# Tuning an antibody Fv against an FeS cluster biogenesis protein

The surface this antibody covers runs along a helix rich in charged and polar side chains, turns at a proline, and continues over neighbouring strands and loops, where leucines offer a nonpolar patch. It belongs to an FeS cluster biogenesis domain-containing protein from Carnobacteriaceae.

Target sequence: MYLTITESAQKKIETTCSRHPGQLVFYYESRIGCTCGNNGIFLLKIIQQNDPELDATISSSLGDLPVQGWSLPFLDDEMKLDYNETKSTLVLRSNSGLINDNLLILNDANQAVF

Starting Fv: VH: QVQLQESGPGLVKPSETLSLTCTVSGFSISVYFLHWVRQAPGKGLEWLGVIFGEDDPEYNTPFTSRLTISVDTSKNQFSLKLSSVTAADTAVYYCARQDLTALDHWGQGTLVTVSS VL: EIVLTQSPDFQSVTPKEKVTITCRASQSIGISLHWYQQKPDQSPKLLIKHASTLESGIPSRFSGSGSGTDFTLTINSLEAEDAATYYCQQFSFFTLTFGQGTKLEIK

This is the structural model for those sequences.
Amino acid sequence: MYLTITESAQKKIETTCSRHPGQLVFYYESRIGCTCGNNGIFLLKIIQQNDPELDATISSSLGDLPVQGWSLPFLDDEMKLDYNETKSTLVLRSNSGLINDNLLILNDANQAVF
Amino acid sequence: QVQLQESGPGLVKPSETLSLTCTVSGFSISVYFLHWVRQAPGKGLEWLGVIFGEDDPEYNTPFTSRLTISVDTSKNQFSLKLSSVTAADTAVYYCARQDLTALDHWGQGTLVTVSS
Amino acid sequence: EIVLTQSPDFQSVTPKEKVTITCRASQSIGISLHWYQQKPDQSPKLLIKHASTLESGIPSRFSGSGSGTDFTLTINSLEAEDAATYYCQQFSFFTLTFGQGTKLEIK
Repeated sequence: MYLTITESAQKKIETTCSRHPGQLVFYYESRIGCTCGNNGIFLLKIIQQNDPELDATISSSLGDLPVQGWSLPFLDDEMKLDYNETKSTLVLRSNSGLINDNLLILNDANQAVF
Repeated sequence: QVQLQESGPGLVKPSETLSLTCTVSGFSISVYFLHWVRQAPGKGLEWLGVIFGEDDPEYNTPFTSRLTISVDTSKNQFSLKLSSVTAADTAVYYCARQDLTALDHWGQGTLVTVSS
Repeated sequence: EIVLTQSPDFQSVTPKEKVTITCRASQSIGISLHWYQQKPDQSPKLLIKHASTLESGIPSRFSGSGSGTDFTLTINSLEAEDAATYYCQQFSFFTLTFGQGTKLEIK
């Protein structure tokens, strides 16, 4: 399982992490979707404390990113995180299609920092 | 394989400008924060400054008047110039790459001696 | 500026023993604290990132803990090759600082 991060997306991520101390993690947020199943969304978080639920990793061009192991079945083997210059948004896609067209980076208080 | 290599003169005279180049390979310098760090003999690590792509560099406060960091993306190089040097600037100089706030790869270091 | 203060400055240690080094930040930095090992005449080497995540290839006898302002590097069964100087580091708001270093020597 590999996440390709384009140069434009990486630049935005590195800049955000320099302004917001913490560890960057890949995160499945189930509260955003329907309470009845797999209607959550993948995003990035900058965490300030270790989270034992983050028990797996996804390999990427930024190194291994912690992720919830139970969320991995919702992803594909090859994924791409890109930056849409026109909309100023991060976009996550896989071989199966669009995963998130406005991928946020959240802090520990679930506030968007990107 | 990620590599960084410092190069430049090992001896610089007082009041002159110290000039070093870091040549990198195995990654694109445009998307990583790249740092200069020095270490005087028997002393600790001292951060000098950072550059990120073509953005303006950031310098450690004591060096803001004397230090210039620049990048040449076409050569995969970034450089340090430190003006008006004294014996206090004698140190091993390192370049380093940042990955998500940590310095994950370092050059081997080059000793620069400031002496008459 | 965020100041990192290490303790102790120097420690003479016996192989096989547990060694603890601390780093205190002047203000909260979450878990954005990294540890380096520097052996004589070598470049620093990243050991631990984000307070507790071991870098690839680093022996499991090394561990880190802490968050906020107080951080600890632990060597659980010291080996002779662990004689080195250890530094903590943070980077935030485009400013990087190091601790002053902790030198470990073998008795």

All structures and outcomes here are model predictions, not experimental results. Numbering is sequential along each chain, without an antibody numbering scheme.

At the start, the heavy chain lies along the helix and sets its Leu100 against target Leu24 and Leu62. The light chain covers the end of the helix and the region around target Gln23 and Gln48. Each step makes one or two substitutions in the reference, the best design so far, and is judged against it.

## The second light-chain loop and the face of the helix

Step 1 makes light-chain T53V, at a threonine that only grazes target Gln23. From what the model says, T53V likely has no effect on binding, and the reference stays. Valine grazes the same glutamine, which suggests that trading a hydroxyl for a methyl matters little at this rim.

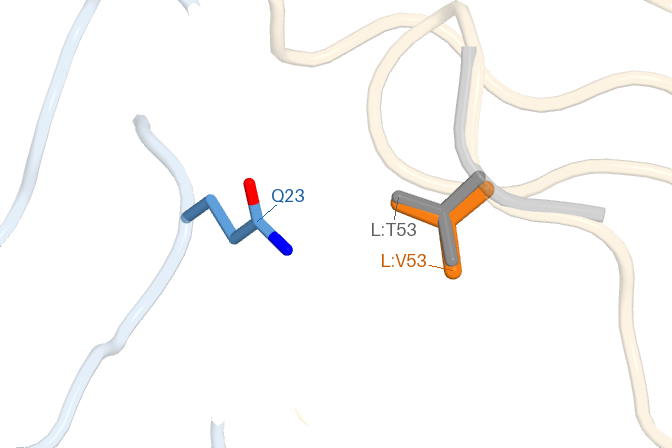
Light-chain T53V beside target Gln23, with the old side chain gray, the new one orange and the target's residues blue. Only one of the repeated predictions is pictured each time, with dashes for its possible hydrogen bonds; a bond that most other predictions lack is treated as absent in the text.

Step 2 pairs heavy-chain F33R with light-chain H50V. The phenylalanine rests on target Glu14 and Ser18, and the histidine on target Gln23. In this model, the pair appears to leave the Fv far worse at binding, and it is dropped. The variant has no reliable placement on the target. Losing either ring could remove useful packing, but their effects cannot be separated.

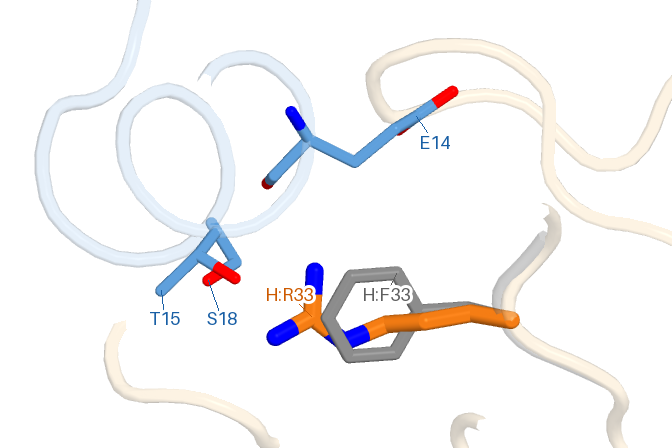
Heavy-chain F33R, overlaid on the reference pose, with target Glu14, Thr15 and Ser18.

Step 3 combines heavy-chain F52Y with light-chain T53I. The phenylalanine lies against target Lys11 and Glu14, while the threonine brushes target Gln23. Modelled in complex with the target, this variant is seemingly a much weaker binder and is set aside. Its position is too uncertain to read contacts from. Either the added hydroxyl or the bulkier isoleucine might be hard to accommodate.

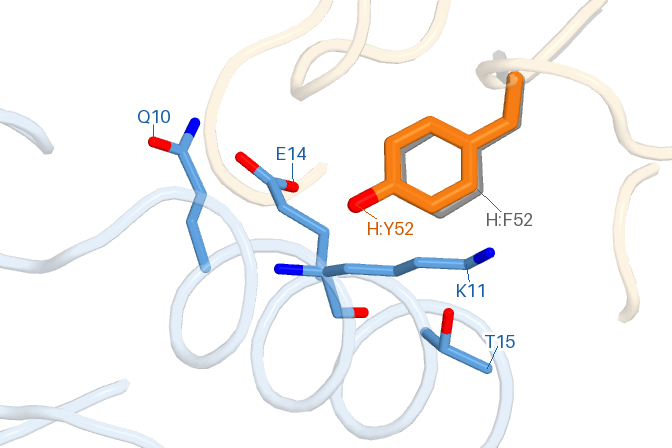
Heavy-chain F52Y with target Gln10, Lys11, Glu14 and Thr15.

Step 4 makes heavy-chain Q98A, shortening a glutamine that only just reaches target Glu14. According to the prediction, the variant binds far worse than the reference, so glutamine stays. No dependable complex emerges, and so faint a contact does not explain the loss. The glutamine may instead support the shape of CDR-H3, the third heavy-chain binding loop.

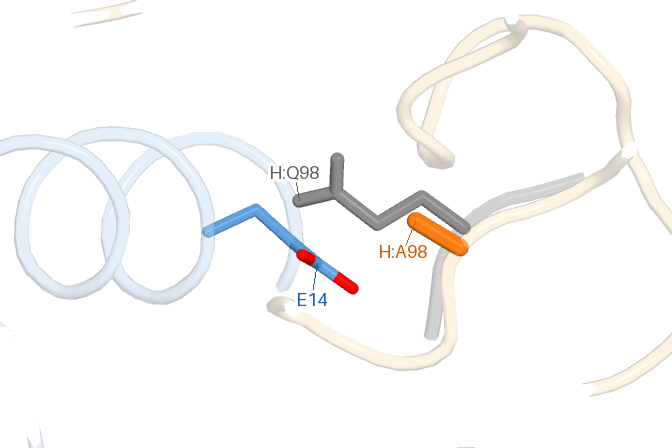
Heavy-chain Q98A beside target Glu14.

## The end of the helix and the proline turn

Step 5 joins heavy-chain T101L to light-chain F94Y. The threonine skims target Cys17, and the phenylalanine leans on target Ser18 and Arg19. All told, the variant is predicted to bind much more strongly, and both substitutions enter the reference. Heavy-chain Leu101 nestles against target Cys17, Pro21 and Gly22, while light-chain Tyr94 keeps only the contact with target Ser18. A longer nonpolar side chain filling the turn is a plausible reason, although neither substitution is tested alone.

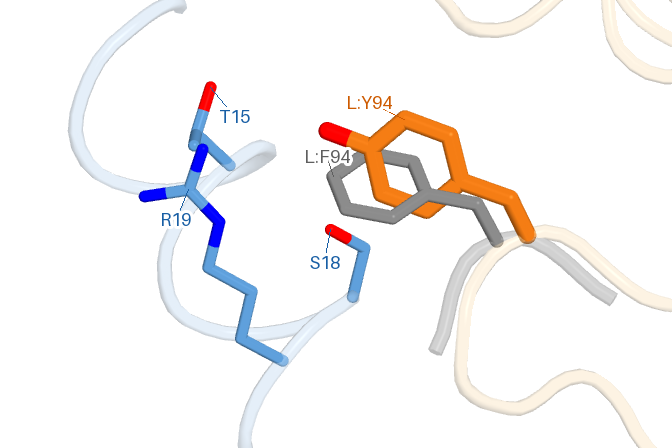
Light-chain F94Y with target Thr15, Ser18 and Arg19.

Step 6 makes heavy-chain F33N and L101V. The phenylalanine covers target Glu14 and Ser18, and the leucine meets target Cys17, Pro21 and Gly22. From what the model says, the pair likely diminishes binding greatly, and neither is kept. The model cannot settle on a bound arrangement. Both side chains shrink, so either could leave a gap.

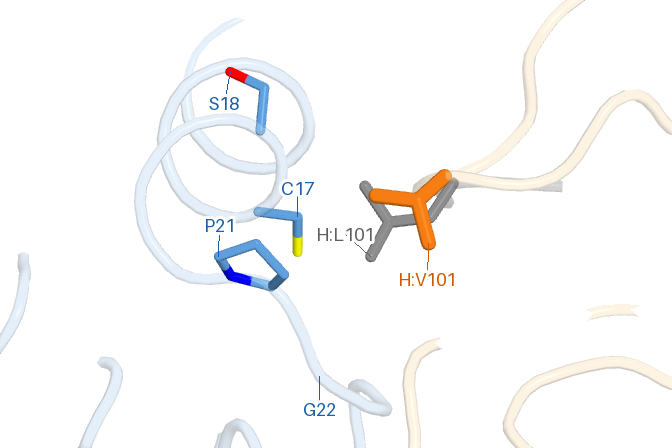
Heavy-chain L101V, overlaid on the reference pose, with target Cys17, Ser18, Pro21 and Gly22.

Step 7 makes light-chain S92R, at a serine that sits against target Pro21. In this model, S92R appears to leave the Fv far worse at binding, so serine stays. There is no trustworthy pose to inspect, but a long, charged arginine may not fit so close to the proline.

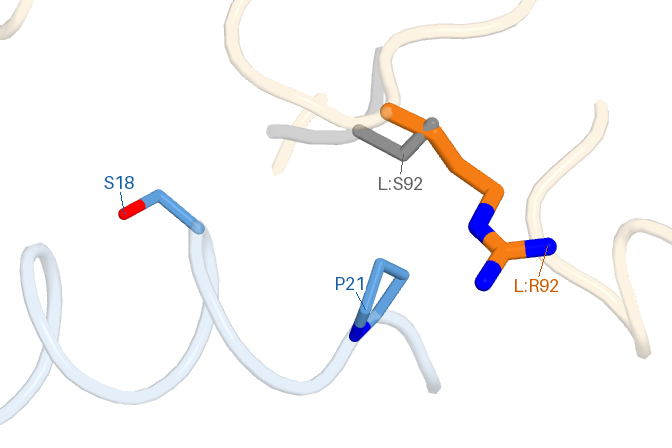
Light-chain S92R, overlaid on the reference pose, with target Ser18 and Pro21.

## Along the helix, from Glu7 to Ser18

Step 8 combines heavy-chain V31T with light-chain F93Q. The valine touches target Glu7 and Gln10, with a hydrogen bond from its backbone to the latter. The phenylalanine shares a backbone-to-backbone hydrogen bond with target Ser18. The modelled variant is seemingly no different as a binder, and the reference stands.

Heavy-chain Thr31 keeps the valine's contacts and adds target Lys11, while light-chain Gln93 has no consistent partner. Elsewhere, heavy-chain Ser28 loses its hydrogen bond to target Glu7, heavy-chain Phe52 leaves target Glu14, and light-chain Ser32 loses its bond to the backbone of target Gly22. These losses do not readily explain an even result.

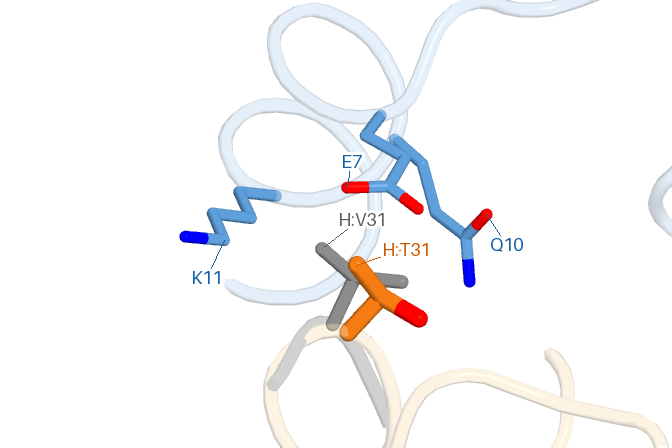
Heavy-chain V31T with target Glu7, Gln10 and Lys11.

Step 9 makes heavy-chain Y32G. In the reference, this tyrosine both presses against target Gln10 and hydrogen-bonds to it. According to the prediction, the variant binds far worse, and it is discarded. Its docking is uncertain. Glycine removes the whole side chain and frees the backbone, so it probably costs both contact and loop stability.

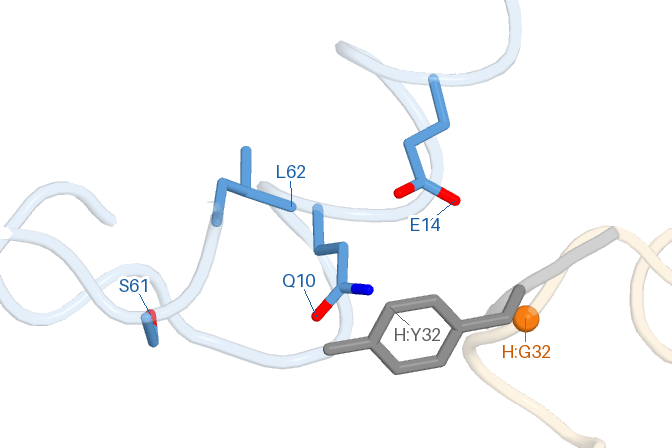
Heavy-chain Y32G with target Gln10, Glu14, Ser61 and Leu62.

Step 10 pairs heavy-chain F33N with light-chain F91V. Both rings meet target Ser18, and the heavy-chain ring also meets target Glu14. All told, the variant is expected to bind much more weakly and is not carried forward. No clear binding mode is found. The rings may jointly enclose this part of the helix, though the share of each is unknown.

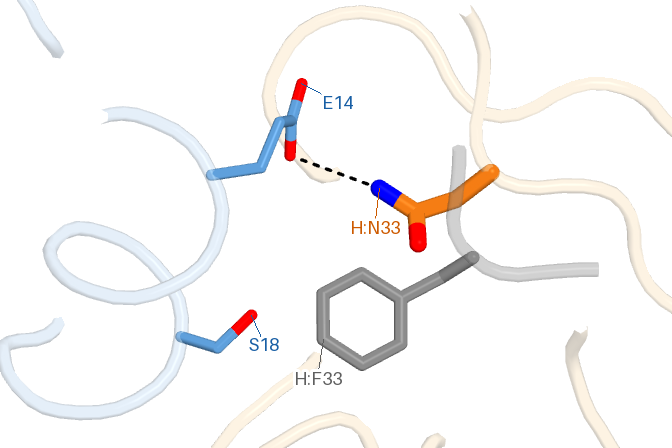
Heavy-chain F33N with target Glu14 and Ser18.

Step 11 makes light-chain F93D, where the phenylalanine bonds through its backbone to that of target Ser18. From what the model says, F93D likely enhances binding, and it joins the reference. Aspartate keeps the same hydrogen bond, so direct contacts do not explain the gain. Its negative charge may suit nearby target Arg19, an attraction the earlier glutamine could not offer, but no salt bridge is seen.

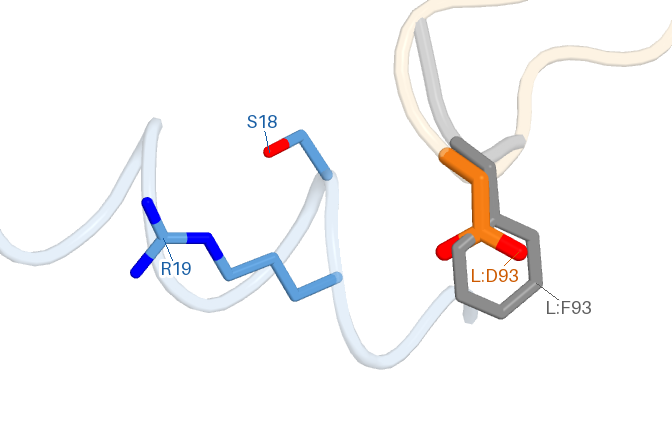
Light-chain F93D with target Ser18 and Arg19.

Step 12 makes heavy-chain F33W, enlarging the ring that lies on target Glu14 and Ser18. In this model, F33W appears to leave the Fv much worse at binding, so phenylalanine stays. Tryptophan holds target Ser18 but loses Glu14, and a new hydrogen bond from light-chain Tyr94 to target Arg19 does not compensate. The site seems to need phenylalanine's particular size and shape, which also fits the variants carrying arginine or asparagine here.

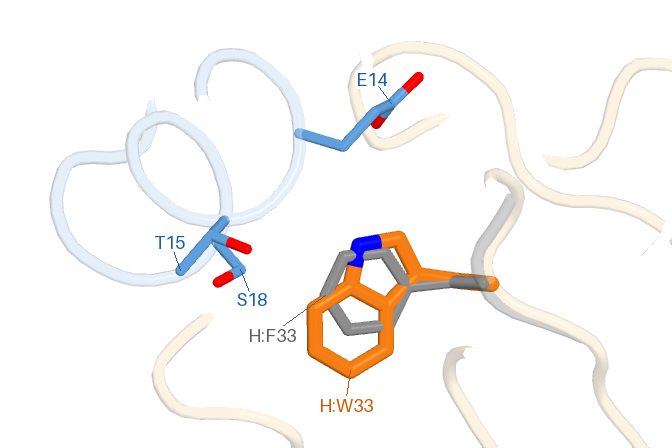
Heavy-chain F33W with target Glu14, Thr15 and Ser18.

## The strands and loops beside the helix

Step 13 makes light-chain I31L. The isoleucine lies across target Gln23, Ile47, Gln48 and Gln49. Modelled with the target, the variant is seemingly neither stronger nor weaker, and isoleucine is retained. Leucine keeps all those partners except target Gln23, and heavy-chain Leu101 slips off target Gly22. This patch apparently accepts either branching pattern in a nonpolar side chain of this size.

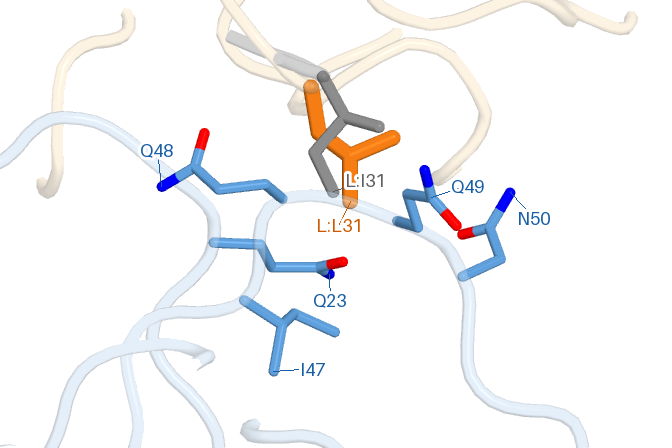
Light-chain I31L with target Gln23, Ile47, Gln48, Gln49 and Asn50.

Step 14 makes heavy-chain D99L, at an aspartate close to another acidic residue, target Glu14. According to the prediction, the variant binds better than the reference, and it takes that role. Leucine now rests against target Leu62. The substitution probably helps in two ways, removing repulsion between negative charges and extending the nonpolar contact begun by heavy-chain Leu100.

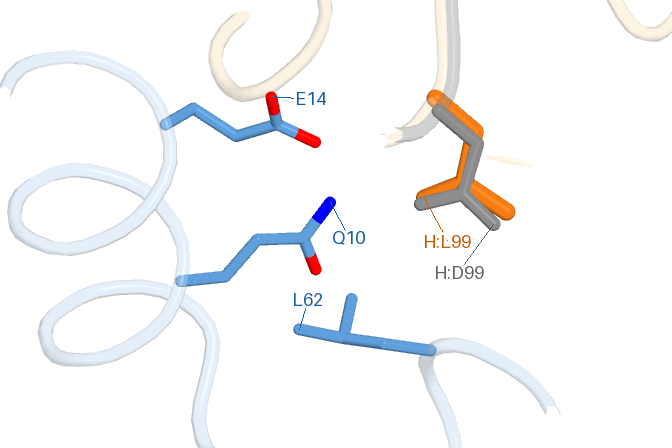
Heavy-chain D99L with target Gln10, Glu14 and Leu62.

## The edges of the interface and the proline turn

Step 15 combines heavy-chain V31Y with light-chain G30Y. The valine contacts target Glu7 and Gln10, and the glycine scarcely reaches target Gln48. All told, the variant is computed to bind more weakly and is dropped.

Heavy-chain Tyr31 keeps the backbone bond to target Gln10 but lies on target Glu7 and Lys11, and light-chain Tyr30 settles against target Gln48. Meanwhile, heavy-chain Leu101 loses target Pro21 and Gly22, and light-chain Ser92 also leaves that proline. Bulk at one or both edges may tilt the Fv away from the turn.

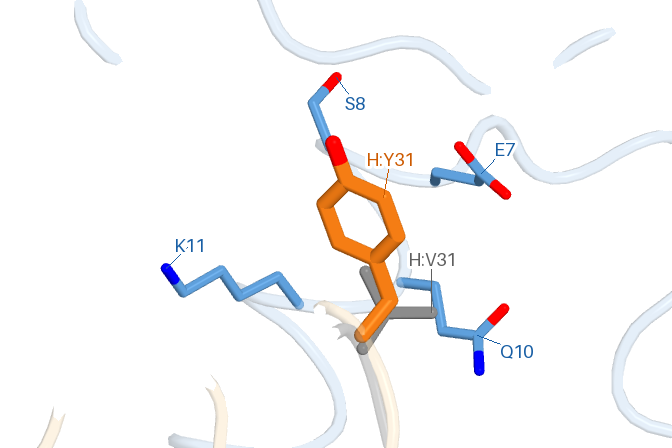
Heavy-chain V31Y with target Glu7, Ser8, Gln10 and Lys11.

Step 16 makes light-chain S92N, returning to the serine against target Pro21. From what the model says, S92N likely leaves binding unchanged, and the reference stays. Asparagine touches the same proline. Taken with S92R, this suggests room for a modest neutral side chain but not a long, charged one.

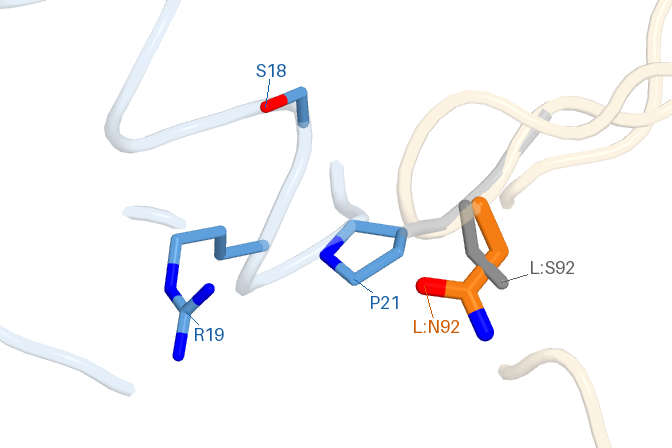
Light-chain S92N with target Ser18, Arg19 and Pro21.

Step 17 makes heavy-chain V31T alone, at the valine on target Glu7 and Gln10. In this model, V31T appears to leave the Fv no better or worse at binding, so valine remains. Threonine preserves the packing and backbone bond and adds target Lys11, while light-chain Tyr94 gains contact with target Arg19. Being nearly the same shape as valine, threonine probably does the same job.

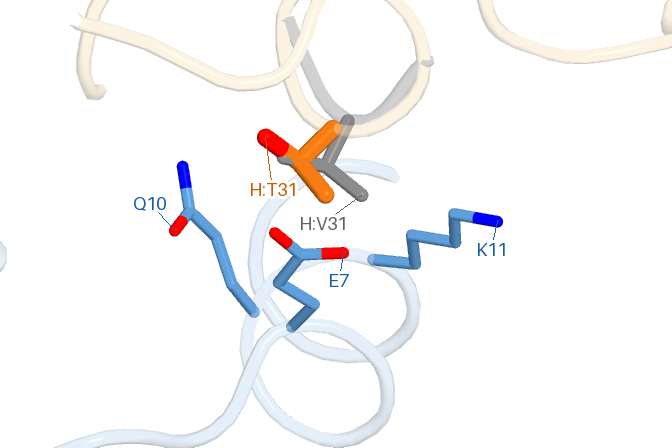
Heavy-chain V31T beside target Glu7, Gln10 and Lys11.

## The whole interface

The best design overall is the reference from step 14, carrying heavy-chain D99L and T101L with light-chain F93D and F94Y. It is predicted to bind far better than the starting Fv, and its interface is modelled with confidence.

Final Fv: VH: QVQLQESGPGLVKPSETLSLTCTVSGFSISVYFLHWVRQAPGKGLEWLGVIFGEDDPEYNTPFTSRLTISVDTSKNQFSLKLSSVTAADTAVYYCARQLLLALDHWGQGTLVTVSS VL: EIVLTQSPDFQSVTPKEKVTITCRASQSIGISLHWYQQKPDQSPKLLIKHASTLESGIPSRFSGSGSGTDFTLTINSLEAEDAATYYCQQFSDYTLTFGQGTKLEIK

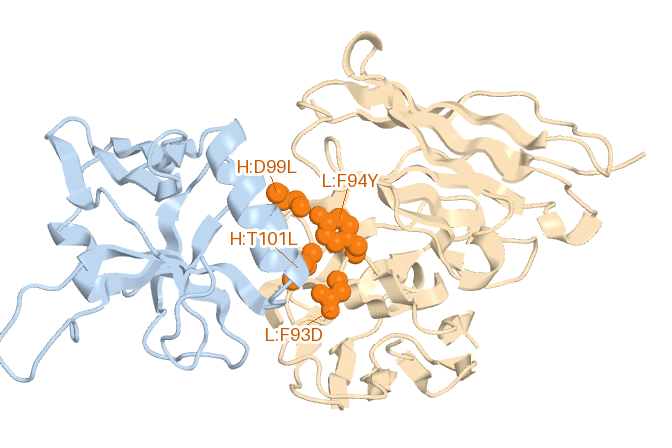
The whole final complex, with the target pale blue, the binder pale orange and side chains that differ from the start as orange spheres.

The predictions favor a nonpolar CDR-H3. Heavy-chain Leu99 and Leu100 cover target Leu62, with the second also reaching target Leu24 and bonding through its backbone to target Glu14. Heavy-chain Leu101 fills the turn at target Cys17, Pro21 and Gly22. Heavy-chain Gln98 is worth keeping despite its slight contact.

Along the helix, they favor aromatic rings: heavy-chain Tyr32 on target Gln10, heavy-chain Phe52 on target Lys11 and Glu14, and heavy-chain Phe33 with light-chain Phe91 and Tyr94 around target Ser18. Aspartate is the preferred residue of those tried at light-chain 93. Beyond the turn, light-chain Ser32 bonds to the backbone of target Gly22, and light-chain His50 and Thr53 meet target Gln23. Conservative substitutions appear tolerated at heavy-chain 31 and light-chain 31, 53 and 92.

The predictions disfavor a negative charge at heavy-chain 99, tryptophan at heavy-chain 33, arginine at light-chain 92, stripping rings from the helix face, and adding bulky rings at both edges together.